Client: The target is a DUF3224 domain-containing protein: MADPSASPAPGSYLVGTDTDYDGDHTSHSAQAVGTDHLYCLITEAPTTGTCSAEIELGTAMLISDGSTQDLSANGAMTFPITNGTGRFAGVHGTVTVTGVTGTNNSDFTITYSR

The starting minibinder is: ETITLYADDLPLDFDEAVAKLSVFAEQRGWRLFEDPDGELVYVEDPDGNVLAISPDGDFDFFRRRERLPVADAFELLRYLAA

Structure prediction before any mutation:
Amino acid sequence: MADPSASPAPGSYLVGTDTDYDGDHTSHSAQAVGTDHLYCLITEAPTTGTCSAEIELGTAMLISDGSTQDLSANGAMTFPITNGTGRFAGVHGTVTVTGVTGTNNSDFTITYSR
Amino acid sequence: ETITLYADDLPLDFDEAVAKLSVFAEQRGWRLFEDPDGELVYVEDPDGNVLAISPDGDFDFFRRRERLPVADAFELLRYLAA
Repeated sequence: MADPSASPAPGSYLVGTDTDYDGDHTSHSAQAVGTDHLYCLITEAPTTGTCSAEIELGTAMLISDGSTQDLSANGAMTFPITNGTGRFAGVHGTVTVTGVTGTNNSDFTITYSR
Repeated sequence: ETITLYADDLPLDFDEAVAKLSVFAEQRGWRLFEDPDGELVYVEDPDGNVLAISPDGDFDFFRRRERLPVADAFELLRYLAA
């Protein structure tokens, strides 16, 4: 009934969690360096939503407070970094999420500054 | 400054996910119950907000009825990833 592959209706949510490794899909650390979490409220069928995200690296976070995203896009998705904690306090920037073909995994390129 | 991360879908099997969610729900007074067809497990907070999880090992949560606050969703997701 609640098929994850089915297109969600407006007012529905999509959530996700990844384990993050330092590097990219071709060369990355053996041990995890963090986690990230995604929450998207679907606002327009079939796959447009307002998404919030957090990337936890140790005890510090990079935060995306909300942005409009097309979840069906096959290209890179770009999230604004609007906040941070710990060593990331006061930062701004972007996270570019590029899917790894043939998997449910992605490479993140995070650019930030104060 | 630039950081590159490889994001790997959380590798949590269904039985392990259900066990973690059972503890999470008990600690917070949430309810946990299964879909009659056995394909989904539901976690319901005291306000009636519902999340579902799939037994397929990849975690996608779909809320069916009422809005779950993003903070509560992230608390649950952090718990599952711990």

Consultant: All structures and binding effects here are model predictions, so experiments might show something different.

Client: What happens to binding when the binder carries R63F and R64D?

Consultant: Binding probably improves, and this becomes the working design. In a binder loop, Phe63 takes over arginine's contact with target Tyr13, while Asp64 only grazes target Ser12. Binder Leu51 also reaches that tyrosine, and Leu40 meets target Pro4. More nonpolar packing may help, though neither mutation can be credited alone.

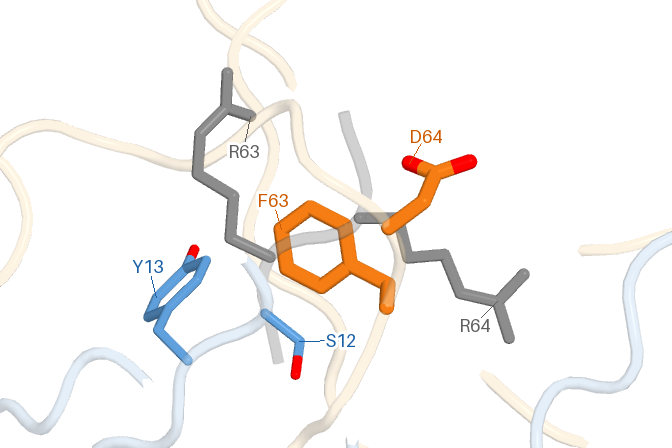
R63F and R64D near target Ser12 and Tyr13, with old side chains gray, new ones orange and target residues blue. These views use one predicted model apiece and draw its polar contacts as dashes; the text counts only contacts that most of the models share.

Client: Do E1D and F74Y raise, lower or preserve binding?

Consultant: They lower predicted binding sharply. Binder Asp1 keeps its backbone pairing with target Tyr112 but loses another hydrogen bond to it. In the binder's second helix, Phe74 lies against target His37, Leu38, Tyr39, Ser52, Ala53 and Glu54; tyrosine loses Leu38, Ser52 and Ala53. Its added hydroxyl may fit poorly there.

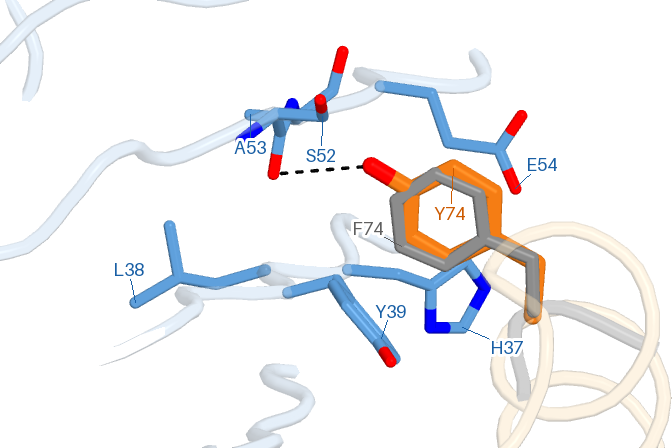
F74Y among target His37, Leu38, Tyr39 and Ala53.

Client: Do L5I and F74V reduce the hold on the target?

Consultant: Yes, the modelled hold is greatly reduced. In the binder's first strand, Ile5 keeps leucine's backbone bonds but loses target Ile110. Binder Val74 gives up the whole patch that phenylalanine covers. Valine seems too small for that site, although both mutations may contribute.

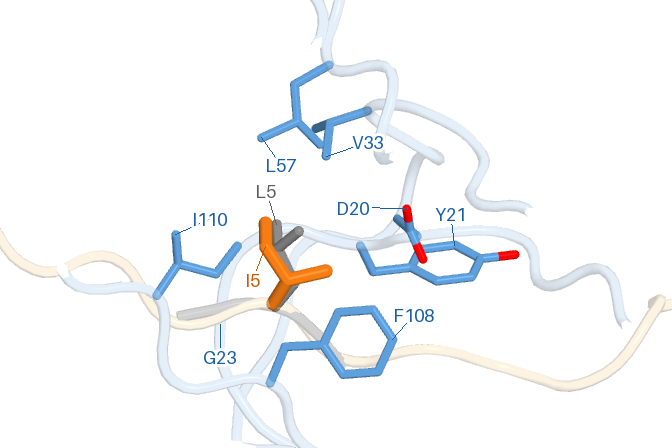
L5I near target Leu57, Phe108 and Ile110.

Client: What happens with E1K, I3L and D64E?

Consultant: Binding probably stays level, so the working design stands. Binder Lys1 retains the backbone pairing with target Tyr112. Binder Leu3 keeps target Ile110 but loses Phe88 and Tyr112, and binder Glu64 merely brushes the surface. The preserved backbone bonds may explain this tolerance.

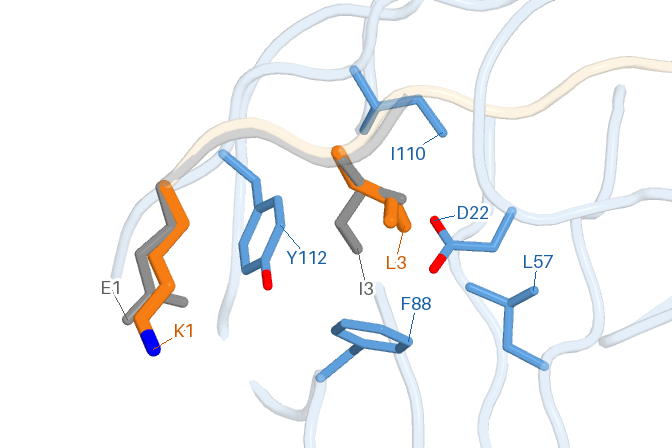
I3L and E1K near target Phe88, Ile110 and Tyr112.

Client: Do E1V and L5Q raise, lower or preserve binding?

Consultant: They are predicted to lower it. Binder Leu5 sits against the hydrophobic target residues Leu57, Phe108 and Ile110. Glutamine keeps Phe108 but hydrogen-bonds to target Asp18 and pairs with Ser106, while binder Val1 pairs with target Ile110 instead of Tyr112. The strand appears to slip by two residues, perhaps because a polar amide suits leucine's site poorly.

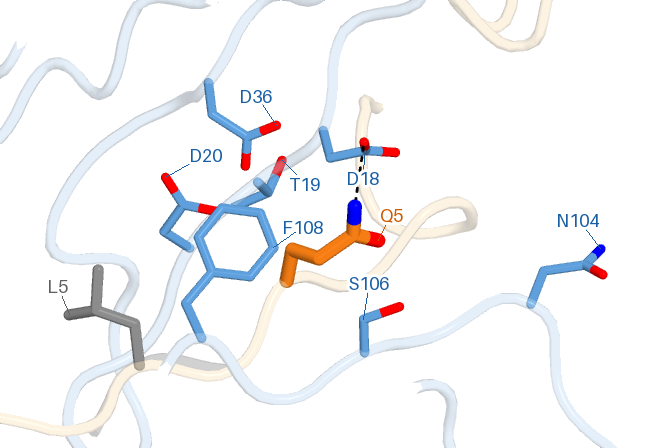
L5Q near target Asp18, Ser106 and Phe108, with the old binder laid onto the new pose.

Client: Does I3V alone reduce the hold?

Consultant: No, the predicted hold is about the same, and the mutation is not kept. Binder Val3 preserves the backbone bond to target Ile110 but loses isoleucine's side-chain contacts with Phe88, Ile110 and Tyr112. That packing appears dispensable.

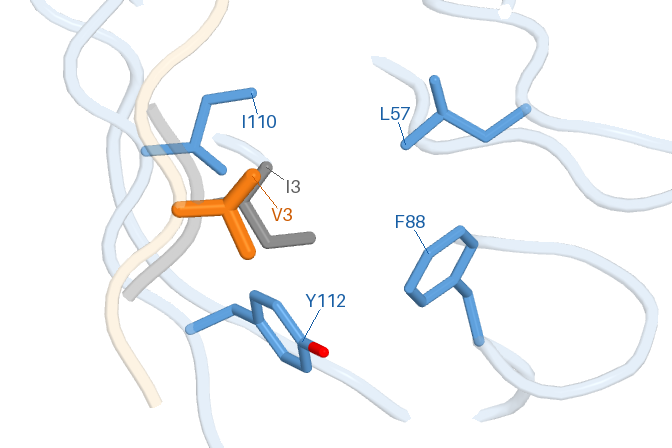
I3V near target Phe88, Ile110 and Tyr112.

Client: What happens when the binder carries F62Y?

Consultant: Binding probably stays level, and binder Phe62 remains. In the working design this loop residue touches target Pro8, Leu14 and Ile42. Tyrosine trades those contacts for a backbone hydrogen bond with target Tyr13, possibly an even exchange.

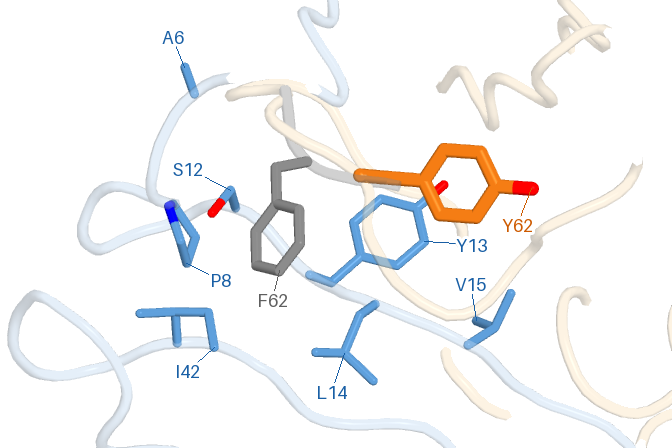
F62Y near target Pro8, Tyr13, Leu14 and Ile42.

Client: Do T4Q, Y6Q and R78E raise, lower or preserve binding?

Consultant: They lower computed binding greatly. Binder Gln4 gains a hydrogen bond to target Thr109, while binder Gln6 gains one to target His28 but loses Tyr21 and Asn105. Reversing the charge of binder Arg78 removes its salt bridge with target Glu54. Putting an acid near that acid is a plausible cause, though it is not isolated.

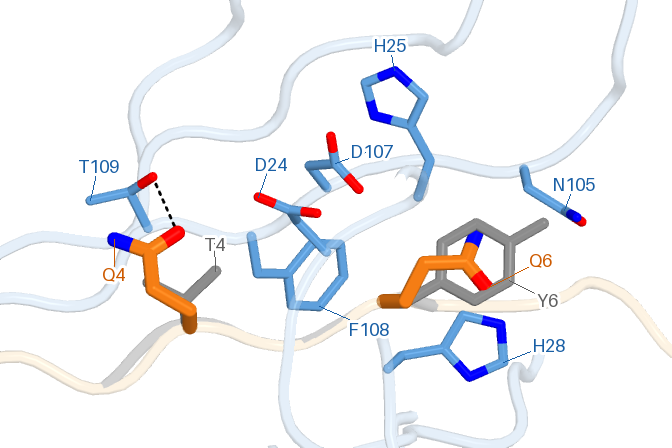
Y6Q and T4Q near target His28, Asn105 and Thr109.

Client: Do D8L and D9G weaken the hold?

Consultant: Yes, the expected hold is weaker. Binder Leu8 still touches target Tyr21 and Asn105 but cannot make aspartate's side-chain hydrogen bond to Asn105. Binder Gly9 removes a negative charge near target Asp18, yet loses contact with Asn104. Glycine's flexibility, or leucine's nonpolar character, may outweigh that relief.

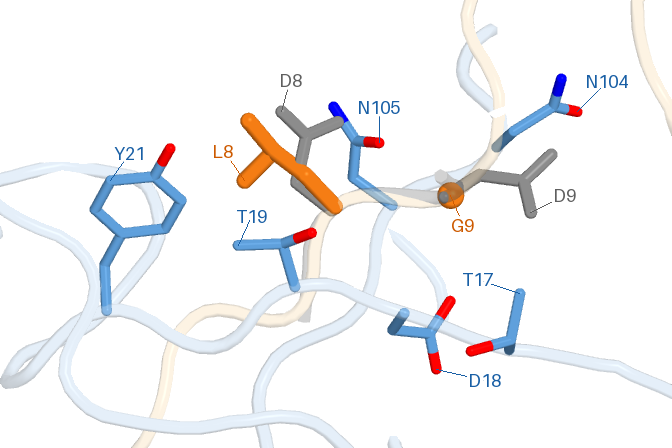
D8L and D9G near target Asp18, Tyr21 and Asn105.

Client: What happens with E1M, I3W and D9R?

Consultant: Binding probably deteriorates. Binder Arg9 forms a salt bridge with target Asp18, binder Trp3 adds target Leu57, and binder Met1 stays paired with target Tyr112. However, binder Leu5 loses target Leu57 and Phe108. The bulky tryptophan may displace its neighbour, costing more than the new contacts return.

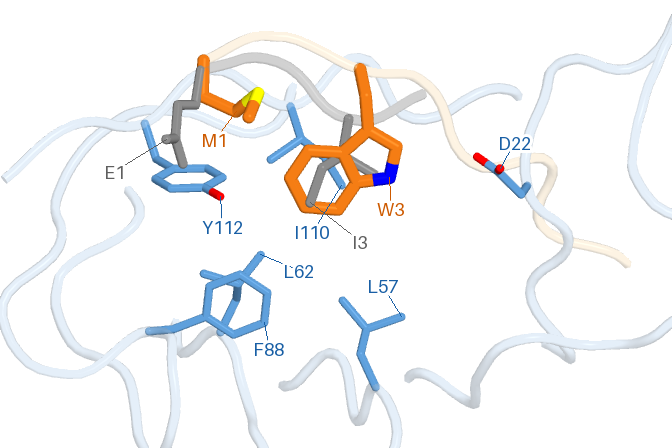
I3W and E1M near target Leu57, Phe88 and Tyr112.

Client: Do E1Q and V70K raise, lower or preserve binding?

Consultant: They raise predicted binding, and both join the working design. Binder Gln1 reproduces glutamate's contacts with target Tyr112. On the helix, Lys70 keeps valine's contact with target Tyr39 and adds a hydrogen bond to target Ser52 and a salt bridge with Asp65. Lysine's reach and charge are the likelier explanation, although the mutations come together.

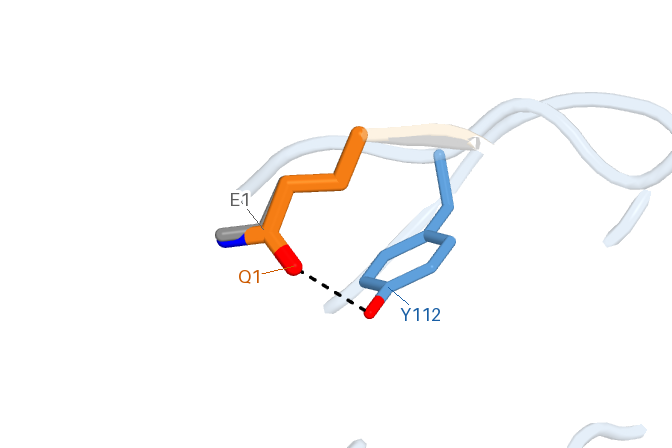
E1Q beside target Tyr112.

Client: Do D8E, V50T and L76V reduce the hold?

Consultant: No, the modelled hold becomes firmer, and all three carry forward. Binder Glu8 stays against target Tyr21 and Asn105 but loses the hydrogen bond to the latter. Binder Thr50 keeps a backbone bond to target Tyr13, and position 76 has no lasting target contact before or after. Binder Arg67 gains a bond to target Gly11, but the contacts do not clearly explain the improvement.

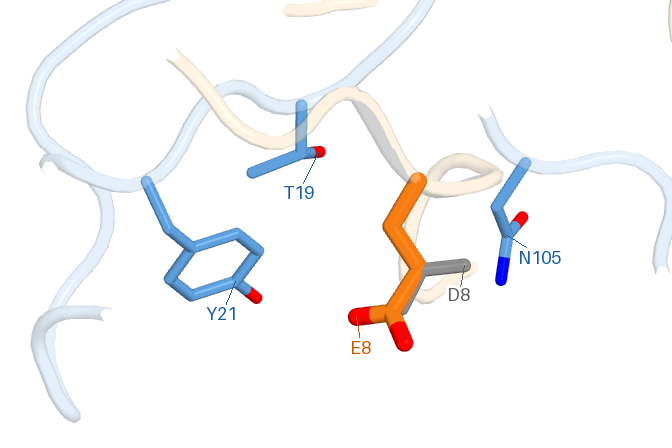
D8E near target Thr19, Tyr21 and Asn105.

Client: What happens with F63Y, R67H and F74Y?

Consultant: Binding probably deteriorates. Binder position 63 now only skims target Ser12 with either ring, and His67 loses arginine's contact with target Leu41. Binder Tyr74 hydrogen-bonds to the backbone of target Ser52 and Ala53 but again loses Leu38. Those bonds may not compensate for phenylalanine's fit.

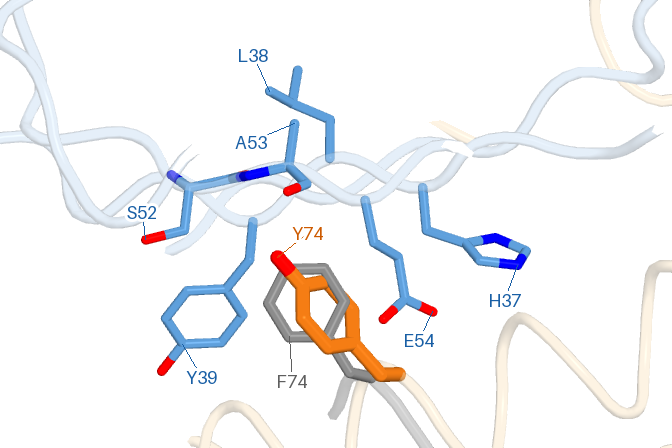
F74Y near target Leu38, Ser52 and Ala53.

Client: Do Q1I and F63H raise, lower or preserve binding?

Consultant: They roughly preserve predicted binding, and neither is adopted. Binder Ile1 loses glutamine's extra hydrogen bond to target Tyr112 but keeps the backbone pairing, while binder His63 settles against target Ser12. Neither original side chain seems essential here.

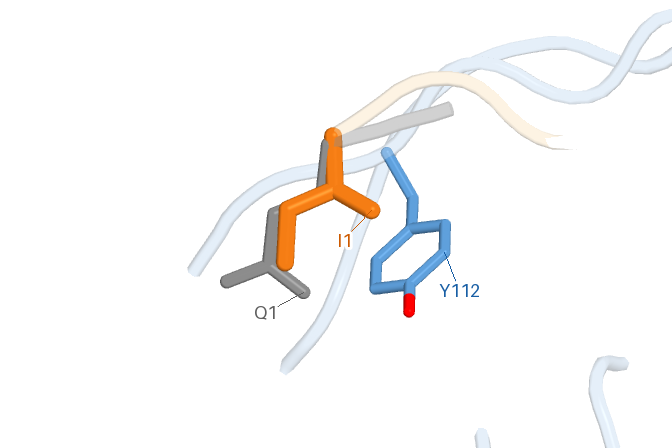
Q1I beside target Tyr112.

Client: Do Q1M and L77F loosen the hold?

Consultant: Yes, the computed hold is much weaker. Binder Met1 loses the same bond as isoleucine, a loss the previous design tolerates. That points tentatively to binder position 77, where leucine fits against target Val15, Gly16, Thr17 and His37. Phenylalanine loses Gly16 and may be too bulky, though this small contact change hardly explains so large a drop.

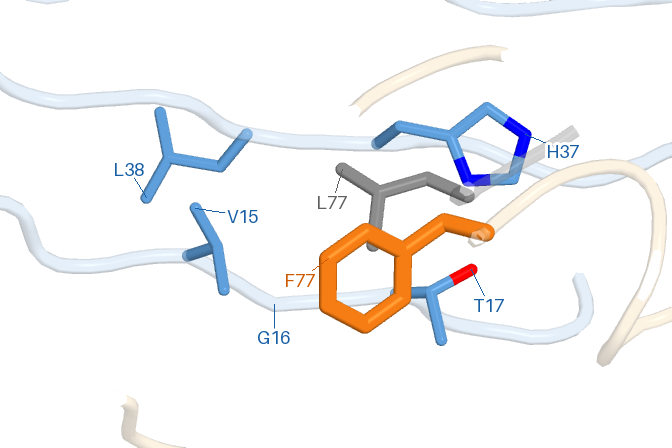
L77F near target Val15, Gly16, Thr17 and His37.

Client: What happens with I3V and Y6D?

Consultant: Binding probably stays level, leaving the working design unchanged. Binder Val3 again sheds its side-chain packing. Binder Asp6 loses tyrosine's side-chain contacts with target Tyr21 and Asn105 and sits near the like-charged Asp107. It keeps its backbone bonds and gains a hydrogen bond to target His28, which may compensate.

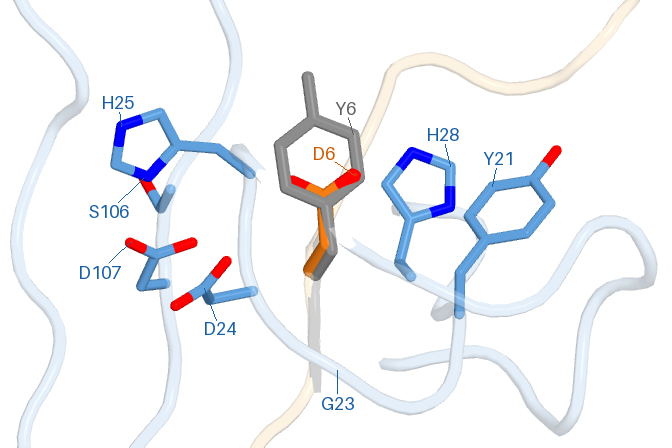
Y6D near target Tyr21, His28 and Asp107.

Client: Does V41I raise, lower or preserve binding?

Consultant: It raises predicted binding and is kept. Neither valine nor isoleucine at this position in the binder's third strand touches the target consistently. Elsewhere, binder Ala52 replaces Thr50 in bonding to target Tyr13, and binder Gly57 and Ala81 gain contacts with target Thr17. The effect appears indirect, perhaps through altered packing within the binder.

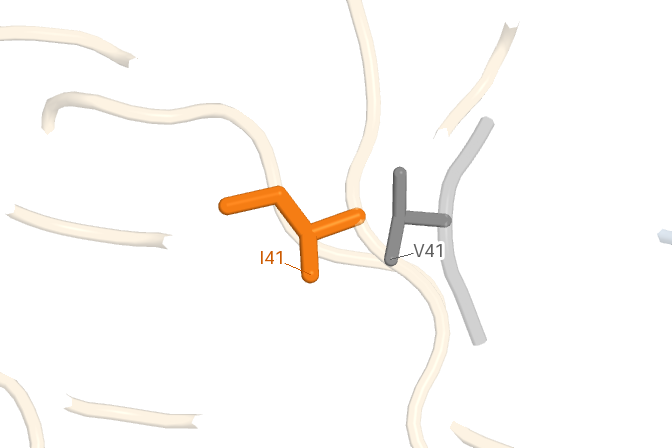
V41I, with no target residue close enough to be drawn.

Client: Which design is best overall?

Consultant: That last one, which is predicted to bind far better than the start, with a confidently modelled interface. It carries E1Q, D8E, V41I, V50T, R63F, R64D, V70K and L76V: QTITLYAEDLPLDFDEAVAKLSVFAEQRGWRLFEDPDGELIYVEDPDGNTLAISPDGDFDFFFDRERLPKADAFEVLRYLAA

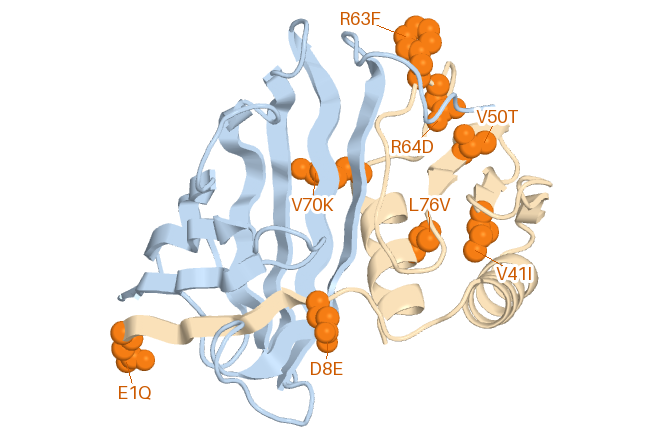
The final complex, with the target pale blue, the binder pale orange and side chains that differ from the start as orange spheres.

Client: What does this target want from a binder?

Consultant: The predictions favor a first strand whose backbone pairs with the target along Thr19 to Gly23 and Ser106 to Tyr112, with binder Leu5 filling the hydrophobic site between them. Binder positions 1, 3 and 6 tolerate some variety while that pairing holds, and the favored designs keep acids at 8 and 9.

On the binder's helix, they favor phenylalanine at 74 and leucine at 77, flanked by positive charges: Lys70 for target Asp65 and Arg78 for target Glu54. Binder Phe59, Phe61 and Phe62 cover the region around target Tyr13 and Leu14, and binder Ile41 seems to help indirectly.

They disfavor designs with tyrosine or valine at binder position 74, phenylalanine at 77, glutamate at 78, glutamine or isoleucine at 5, tryptophan at 3, or leucine and glycine at 8 and 9. Each of these comes with other mutations, so individual blame remains an inference.